User: The target is a discoidin domain-containing protein from an unclassified Streptomyces, possibly just one domain of it.

Target: MRPGGSSLTDEELTSAWSPAGDARSGEVVVESPQPVTFDRVVLQEDITRGQRVESFAVDVWDGTAWKTVVQAGTIGYKRIEHLSAPVTTSKVRLRVLGARANPHVAKLGLYKAS

Starting nanobody, numbered sequentially like the target: QVQLQESGGGLVQAGGSLRLSCAASGRTSSINVMGWFRQAPGKEREFVTAINKRGYILNYADSVKGRFTISRDNAKNTAYLQMNSLKPEDTAVYYCAGASRNTVYLAEEYLYWGQGTQVTVSS

Predicted starting complex, target first:
Amino acid sequence: MRPGGSSLTDEELTSAWSPAGDARSGEVVVESPQPVTFDRVVLQEDITRGQRVESFAVDVWDGTAWKTVVQAGTIGYKRIEHLSAPVTTSKVRLRVLGARANPHVAKLGLYKAS
Amino acid sequence: QVQLQESGGGLVQAGGSLRLSCAASGRTSSINVMGWFRQAPGKEREFVTAINKRGYILNYADSVKGRFTISRDNAKNTAYLQMNSLKPEDTAVYYCAGASRNTVYLAEEYLYWGQGTQVTVSS
């Protein structure tokens, strides 16, 4: 349920993802059928399985190459990254660069305030 | 209450193509994600790809990127897996699965499963 006030684009890209097997790093690519515009990225780990991510990045496809729009450390229960400007893309990649054990991402979502 | 039926499997030579279909019937409104998994003899079941009602593709396994394409026709409650450039390593039983949440990998999130369809790729 969105808060009132501004118009948001709610694009929950995934609600459950882990690198294959027991890997501590990996990536997931989500492709939208149409370009999406966002200025916020929301990530969550499944805390019932522990907080495990130590480093991650979020990339967008610009038509010719991947461009990193978030690079940070931990995710935890909920992490909200505010971008300096809106980004439009049809492909988003989450990379877990390092984790203390096989991580479990509970949410990757894209939002725009207006 | 929800039934999933795969079709389109069979025997094909390496380099060939197959198109799998998964038709959903019953209470199809409870299915947001339709996914494909596969299991080769003696191996763990592995995620292949998934697509949600809004048309978002929720990843491809690395082993199939560039060769497999998932699509979905919501009016027919059917997901399709176009498999091109098939390799002997693609030999497996392919399962269609359905979930109410956006999910990738986690088989326990998929509540509905088809019977499976055999794909055999000979060299």

Every structure and effect on binding here is computed rather than measured.

In the first round, the binder's R54 forms a salt bridge with the target's E11, and its L106 rests on the target's A16. If it acquires R54→K/L106→I, which way would binding move?

Advisor: Upward, the prediction says. K54 gives up the bridge, but I106 reaches the target's W17 as well as A16. The added hydrophobic contact may outweigh the loss. This becomes the parent, the design that subsequent mutations build on.

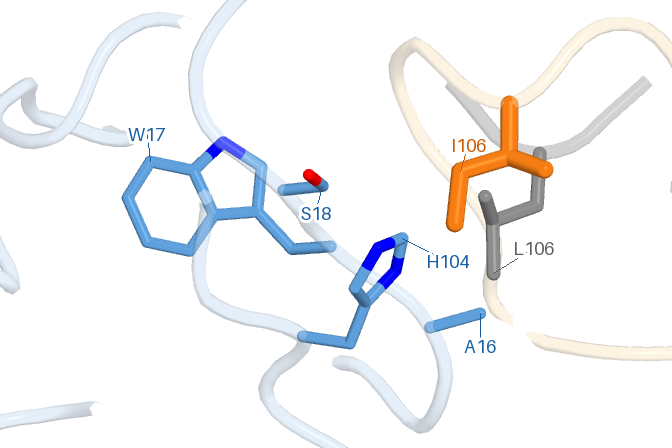
L106→I near the target's A16 and W17, with the old side chain gray, the new one orange and target residues blue. These views use one predicted model apiece and draw its polar contacts as dashes; the text follows the consensus of the predictions, so the two can differ.

User: The binder's I57 and N59 hydrogen-bond to the target's backbone at E31 and V29, and N59 also touches V28. What happens with I57→S/N59→T?

Advisor: Predicted binding falls sharply, so the parent stays. No reliable bound arrangement emerges. Disturbed pairing with the target's strand is a possible cause, but there are no contacts to confirm it.

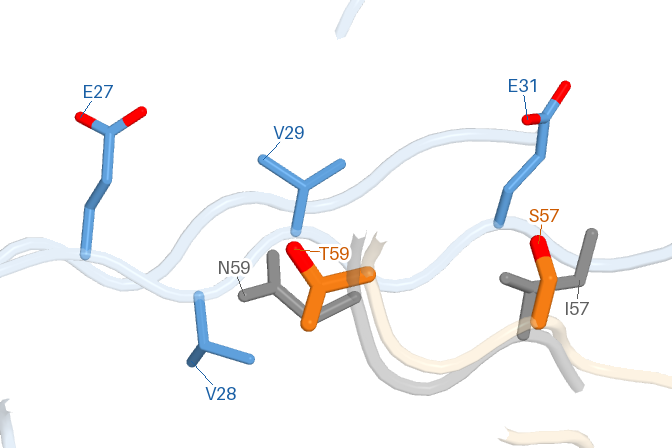
I57→S/N59→T beside the target's V28, V29 and E31.

User: The binder's N32 has no steady contact. Y56 hydrogen-bonds to the target's E11 and lies against L13, V30, S32 and P33, while Y105 covers W17, S18 and P19. N32→D/Y56→W/Y105→N: keep or toss?

Advisor: Keep; predicted binding improves greatly, making this the parent. W56 hydrogen-bonds to the target's E12 backbone and extends its packing to V36 and L110. N105 bonds to the S18 backbone, while D32 stays uninvolved. The larger indole plausibly fills a hydrophobic patch better, though the mutations share the credit.

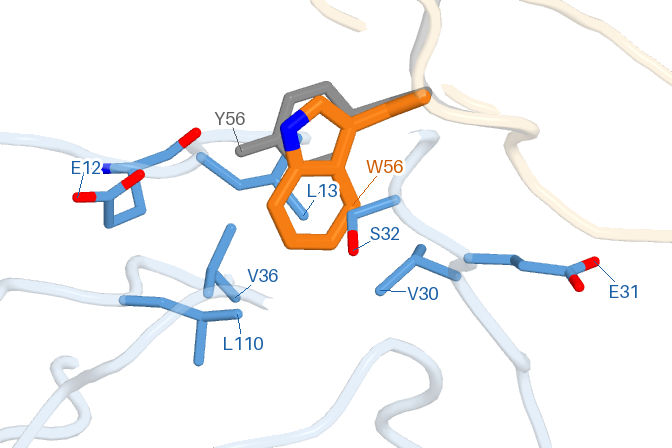
Y56→W among the target's E12, L13, V30, V36 and L110.

User: The binder's G55 grazes the target's E31 and P33, and L58 sits on V30. Does G55→E/L58→D damage binding?

Advisor: It does, badly, in the prediction. E55 meets the target's P33, but D58 hardly engages V30. A carboxylate probably suits that nonpolar spot poorly, and both mutations add negative charge near an acidic surface.

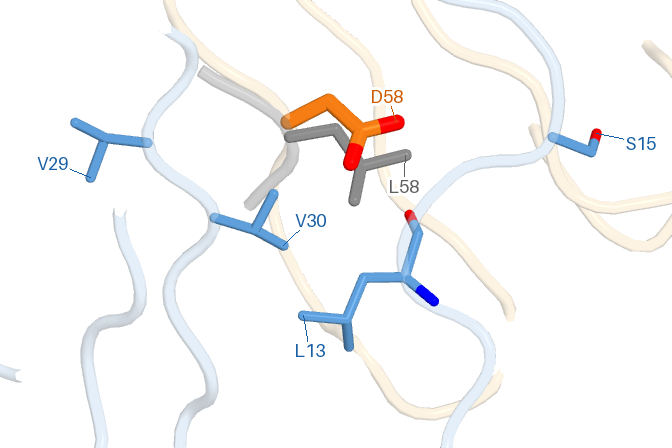
L58→D near the target's L13, V29 and V30.

User: The binder's V104 pairs backbones with the target's A16 and touches W17 and V28. N105 bonds to S18, and G55 skims P33. Is G55→E/V104→F/N105→F harmful or helpful?

Advisor: Very harmful, by the prediction. Both phenylalanines reach the target's W17, and E55 contacts P33, but the A16 and S18 hydrogen bonds disappear. Extra bulk apparently cannot replace them.

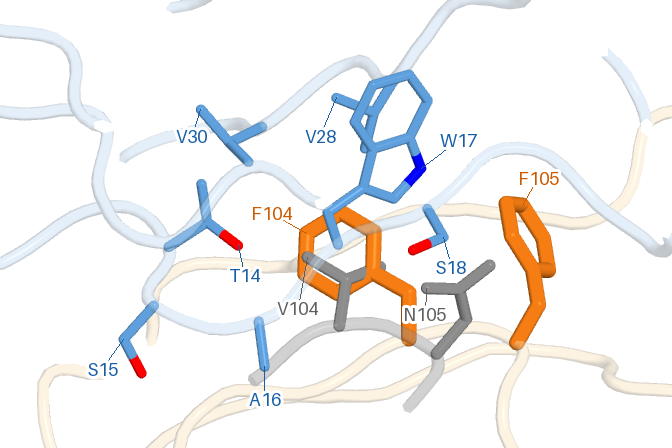
V104→F/N105→F around the target's A16, W17, S18 and V28.

User: The binder's N102 touches the target's T14 and hydrogen-bonds to S15. I106 nestles against A16, W17, S18 and H104, and L58 against V30. Where would L58→I/N102→L/I106→T send binding?

Advisor: Far downward, most likely. I58 and L102 only brush the target, and T106 has no lasting contact. Leucine's side chain cannot hydrogen-bond, and threonine offers less nonpolar surface, so several supports probably weaken together.

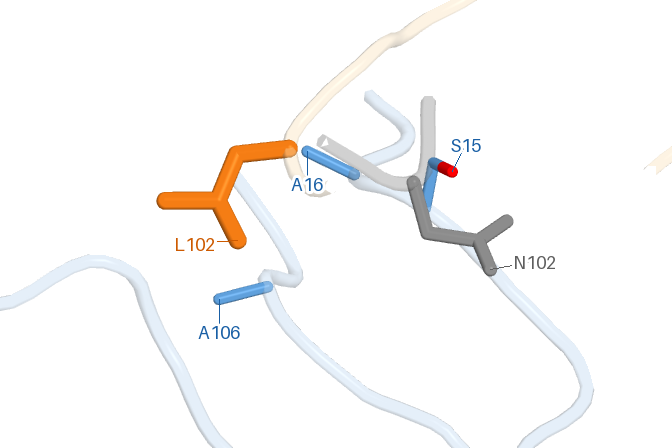
N102→L near the target's S15 and A16, with the old binder laid onto the new pose.

User: With the binder's L58 on the target's V30 and N105 bonded to S18, what does L58→M/N105→Y do?

Advisor: Computed binding drops steeply. M58 makes only glancing contact. The restored tyrosine lies against the target's T14, W17 and V28 without the S18 bond, and the binder's V104 loses its A16 pairing. The ring may push CDR3 out of position.

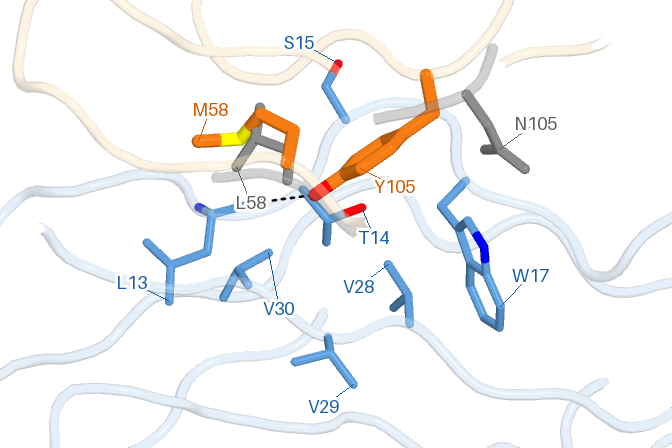
L58→M/N105→Y near the target's T14, W17, V28 and V30.

User: The binder's W56 spans the target's L13, V30, V36 and L110, G55 is near P33, and N102 bonds to S15. Keep or toss G55→A/W56→H/N102→R?

Advisor: Toss; predicted binding is much worse. A55 touches the target's P33, and R102 gains a salt bridge with E12. But H56 only bonds to E11 and touches S32, so leaving the hydrophobic patch uncovered is a likely cost.

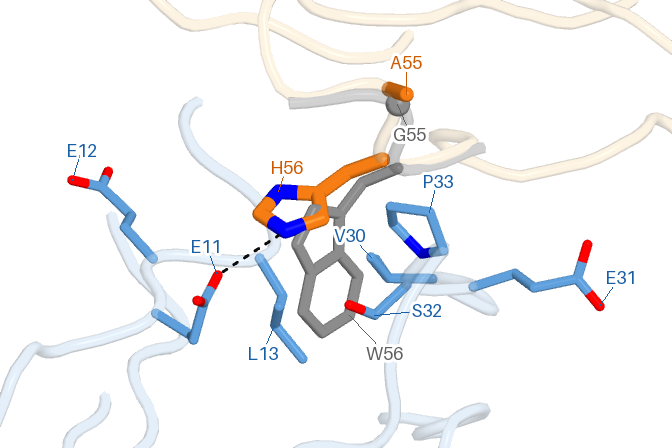
G55→A/W56→H near the target's E11, L13, V30, S32 and P33.

User: The binder's N59 holds the target's V28 and V29, and N102 holds T14 and S15. Does N59→Y/N102→Q hurt?

Advisor: Yes, modelled binding suffers heavily. Y59 keeps the target's V28 but loses the V29 hydrogen bonds, and Q102 retains only a bond from its backbone to S15. Asparagine's short amide may fit both sites better.

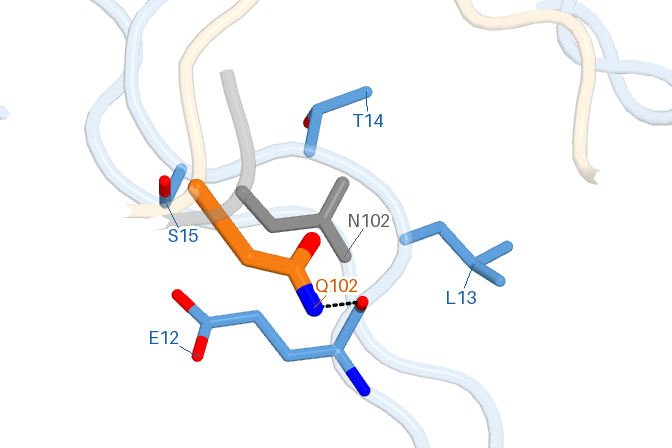
N102→Q beside the target's T14 and S15.

User: The binder's N59 bonds to the target's V29, V104 pairs with A16, and I106 lies by W17 and H104. Would N59→I/V104→I/I106→W harm or help?

Advisor: It is predicted to do serious harm. W106 reaches the target's D46 and bonds to A16 and S18, while I104 now pairs with S15. I59 touches W17 and V28 but releases V29. That loss and the shifted CDR3 pairing may outweigh the gains.

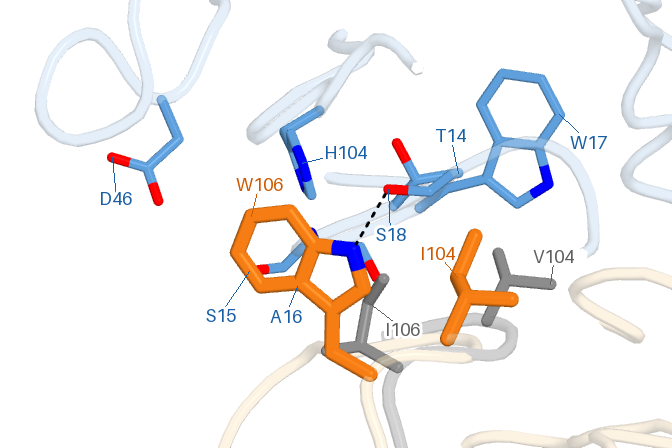
V104→I/I106→W near the target's S15, A16, W17, D46 and H104.

User: The binder's I57 and T103 use their backbones to bond to the target's E31 and S15. Which direction does binding take with I57→S/T103→S?

Advisor: Downward, most likely. S57 preserves the bond to the target's E31, while S103 loses its hold on S15. Both original residues are beta-branched, which may help keep the backbone extended for pairing.

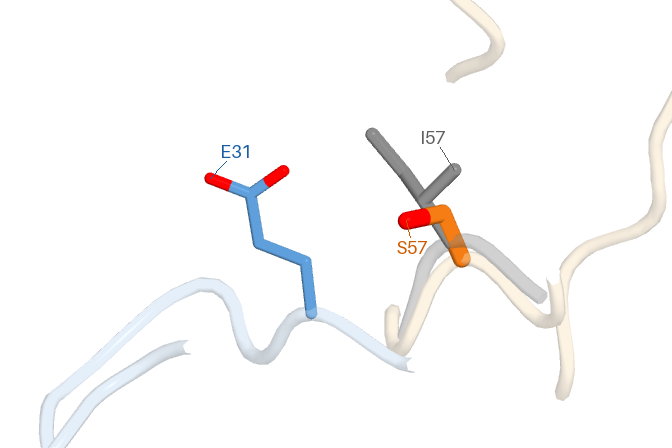
I57→S beside the target's E31.

User: Given the binder's N59 bonds to the target's V29 and its T103 bond to S15, how does N59→Y/T103→W fare?

Advisor: Predicted binding goes far down. Y59 leans on the target's W17 and V28, and W103 on A16, but neither keeps those hydrogen bonds. Again, aromatic packing seems a poor substitute.

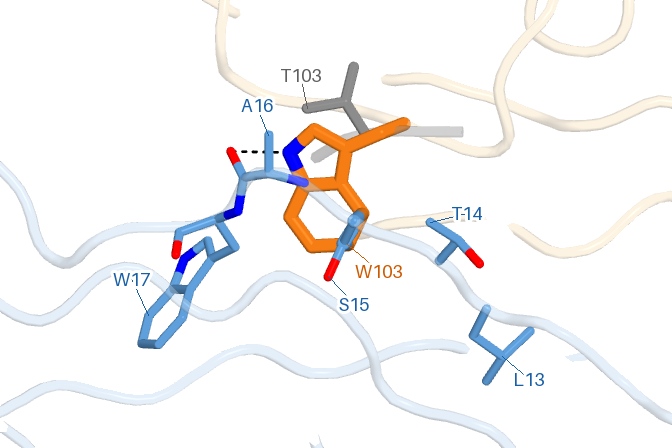
T103→W near the target's S15, A16 and W17.

User: The binder's L58 meets the target's V30, T103 bonds to S15, and I106 reaches A16, W17, S18 and H104. L58→F/T103→I/I106→V: keep or toss?

Advisor: Toss; computed binding worsens greatly. F58 adds the target's L13, but I103 trades the S15 bond for contact with A16, and V106 falls short of S18 and H104. A looser CDR3 may be responsible, and branching at 103 seems insufficient by itself.

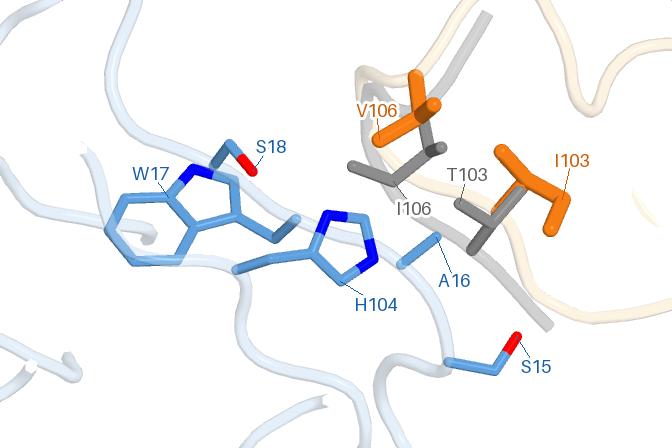
T103→I/I106→V near the target's S15, A16, S18 and H104.

User: The binder's W56 covers the patch around the target's L13 and V30, while R101 scarcely reaches the target's A106. Is W56→T/R101→I damaging?

Advisor: It is; predicted binding declines. T56 touches only the target's S32, and I101 makes no steady contact. Since R101 did little at the interface, losing the indole is the likelier cause.

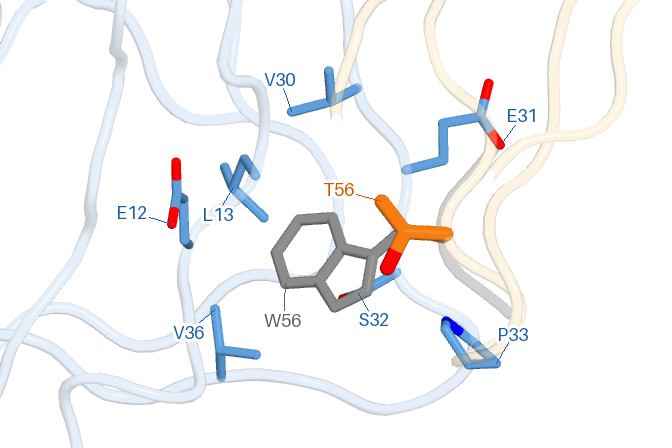
W56→T near the target's L13, V30, S32 and V36.

User: The binder's G55 skirts the target's P33, T103 bonds to S15, and V104 engages A16, W17 and V28. Is G55→F/T103→G/V104→A harmful or helpful?

Advisor: Strongly harmful, as modelled. F55 rests on the target's P33, but G103 and A104 lose their hydrogen bonds and barely meet the strand. Smaller residues probably leave CDR3 too flexible and poorly packed.

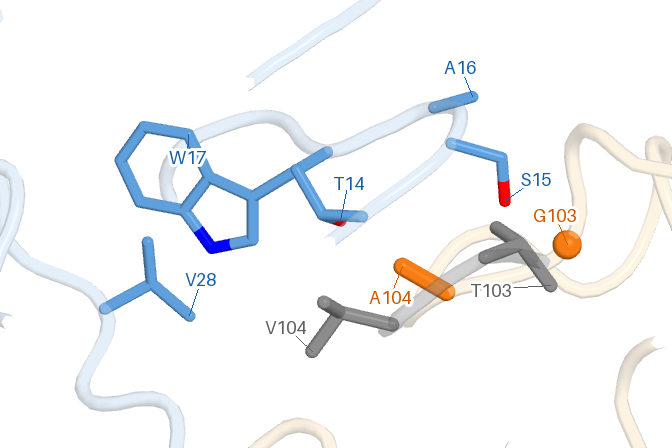
T103→G/V104→A along the target's S15, A16, W17 and V28.

User: The binder's L58 contacts the target's V30, while N102 and T103 bond to S15. Where would binding go if the parent acquired L58→W/N102→S/T103→W?

Advisor: Sharply downward, in the prediction. W58 spreads over the target's S15, V28 and V30, and S102 makes little contact. W103 pairs with A16 and touches W17, while the binder's V104 loses W17 and V28. The large rings may displace CDR3.

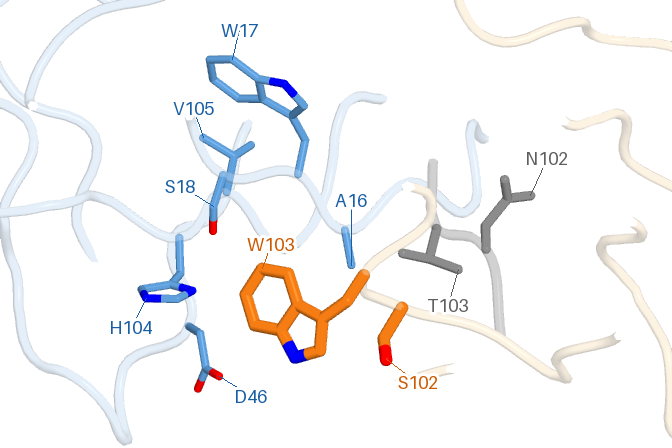
N102→S/T103→W near the target's A16, W17 and S18, with the old binder laid onto the new pose.

User: Which design comes out best, and what does this target want?

Advisor: The round three design, carrying N32→D/R54→K/Y56→W/Y105→N/L106→I, has a confidently modelled interface and far better predicted binding than the start.

Final sequence: QVQLQESGGGLVQAGGSLRLSCAASGRTSSIDVMGWFRQAPGKEREFVTAINKKGWILNYADSVKGRFTISRDNAKNTAYLQMNSLKPEDTAVYYCAGASRNTVNIAEEYLYWGQGTQVTVSS

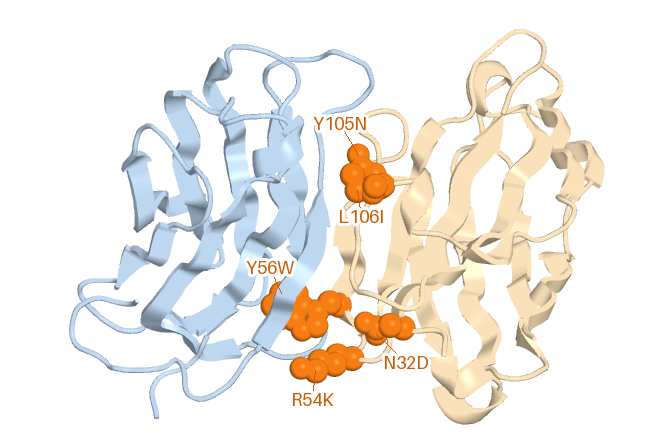
The final complex, with the target pale blue, the binder pale orange and side chains that differ from the start as orange spheres.

The predictions favor backbone hydrogen bonds along two target strands, supported by well-fitted packing. In the binder's CDR2, they favor a large aromatic, W56, over the target's L13, V30, V36 and L110, and leucine at 58 against V30. The binder's I57 and N59 pair with the target's E31 and V29, and its framework K65 forms a salt bridge with E27.

In CDR3, they favor small polar residues at 102, 103 and 105, bonding to the target's S15 and S18. Modest hydrophobic residues suit 104 and 106, with valine against the target's W17 and V28, and isoleucine against W17 and H104.

Mutations always came in groups, so individual preferences are inferences. Still, the predictions argue against shrinking the binder's W56, replacing G55, L58 or N59, and giving up CDR3's hydrogen bonds for bulkier side chains.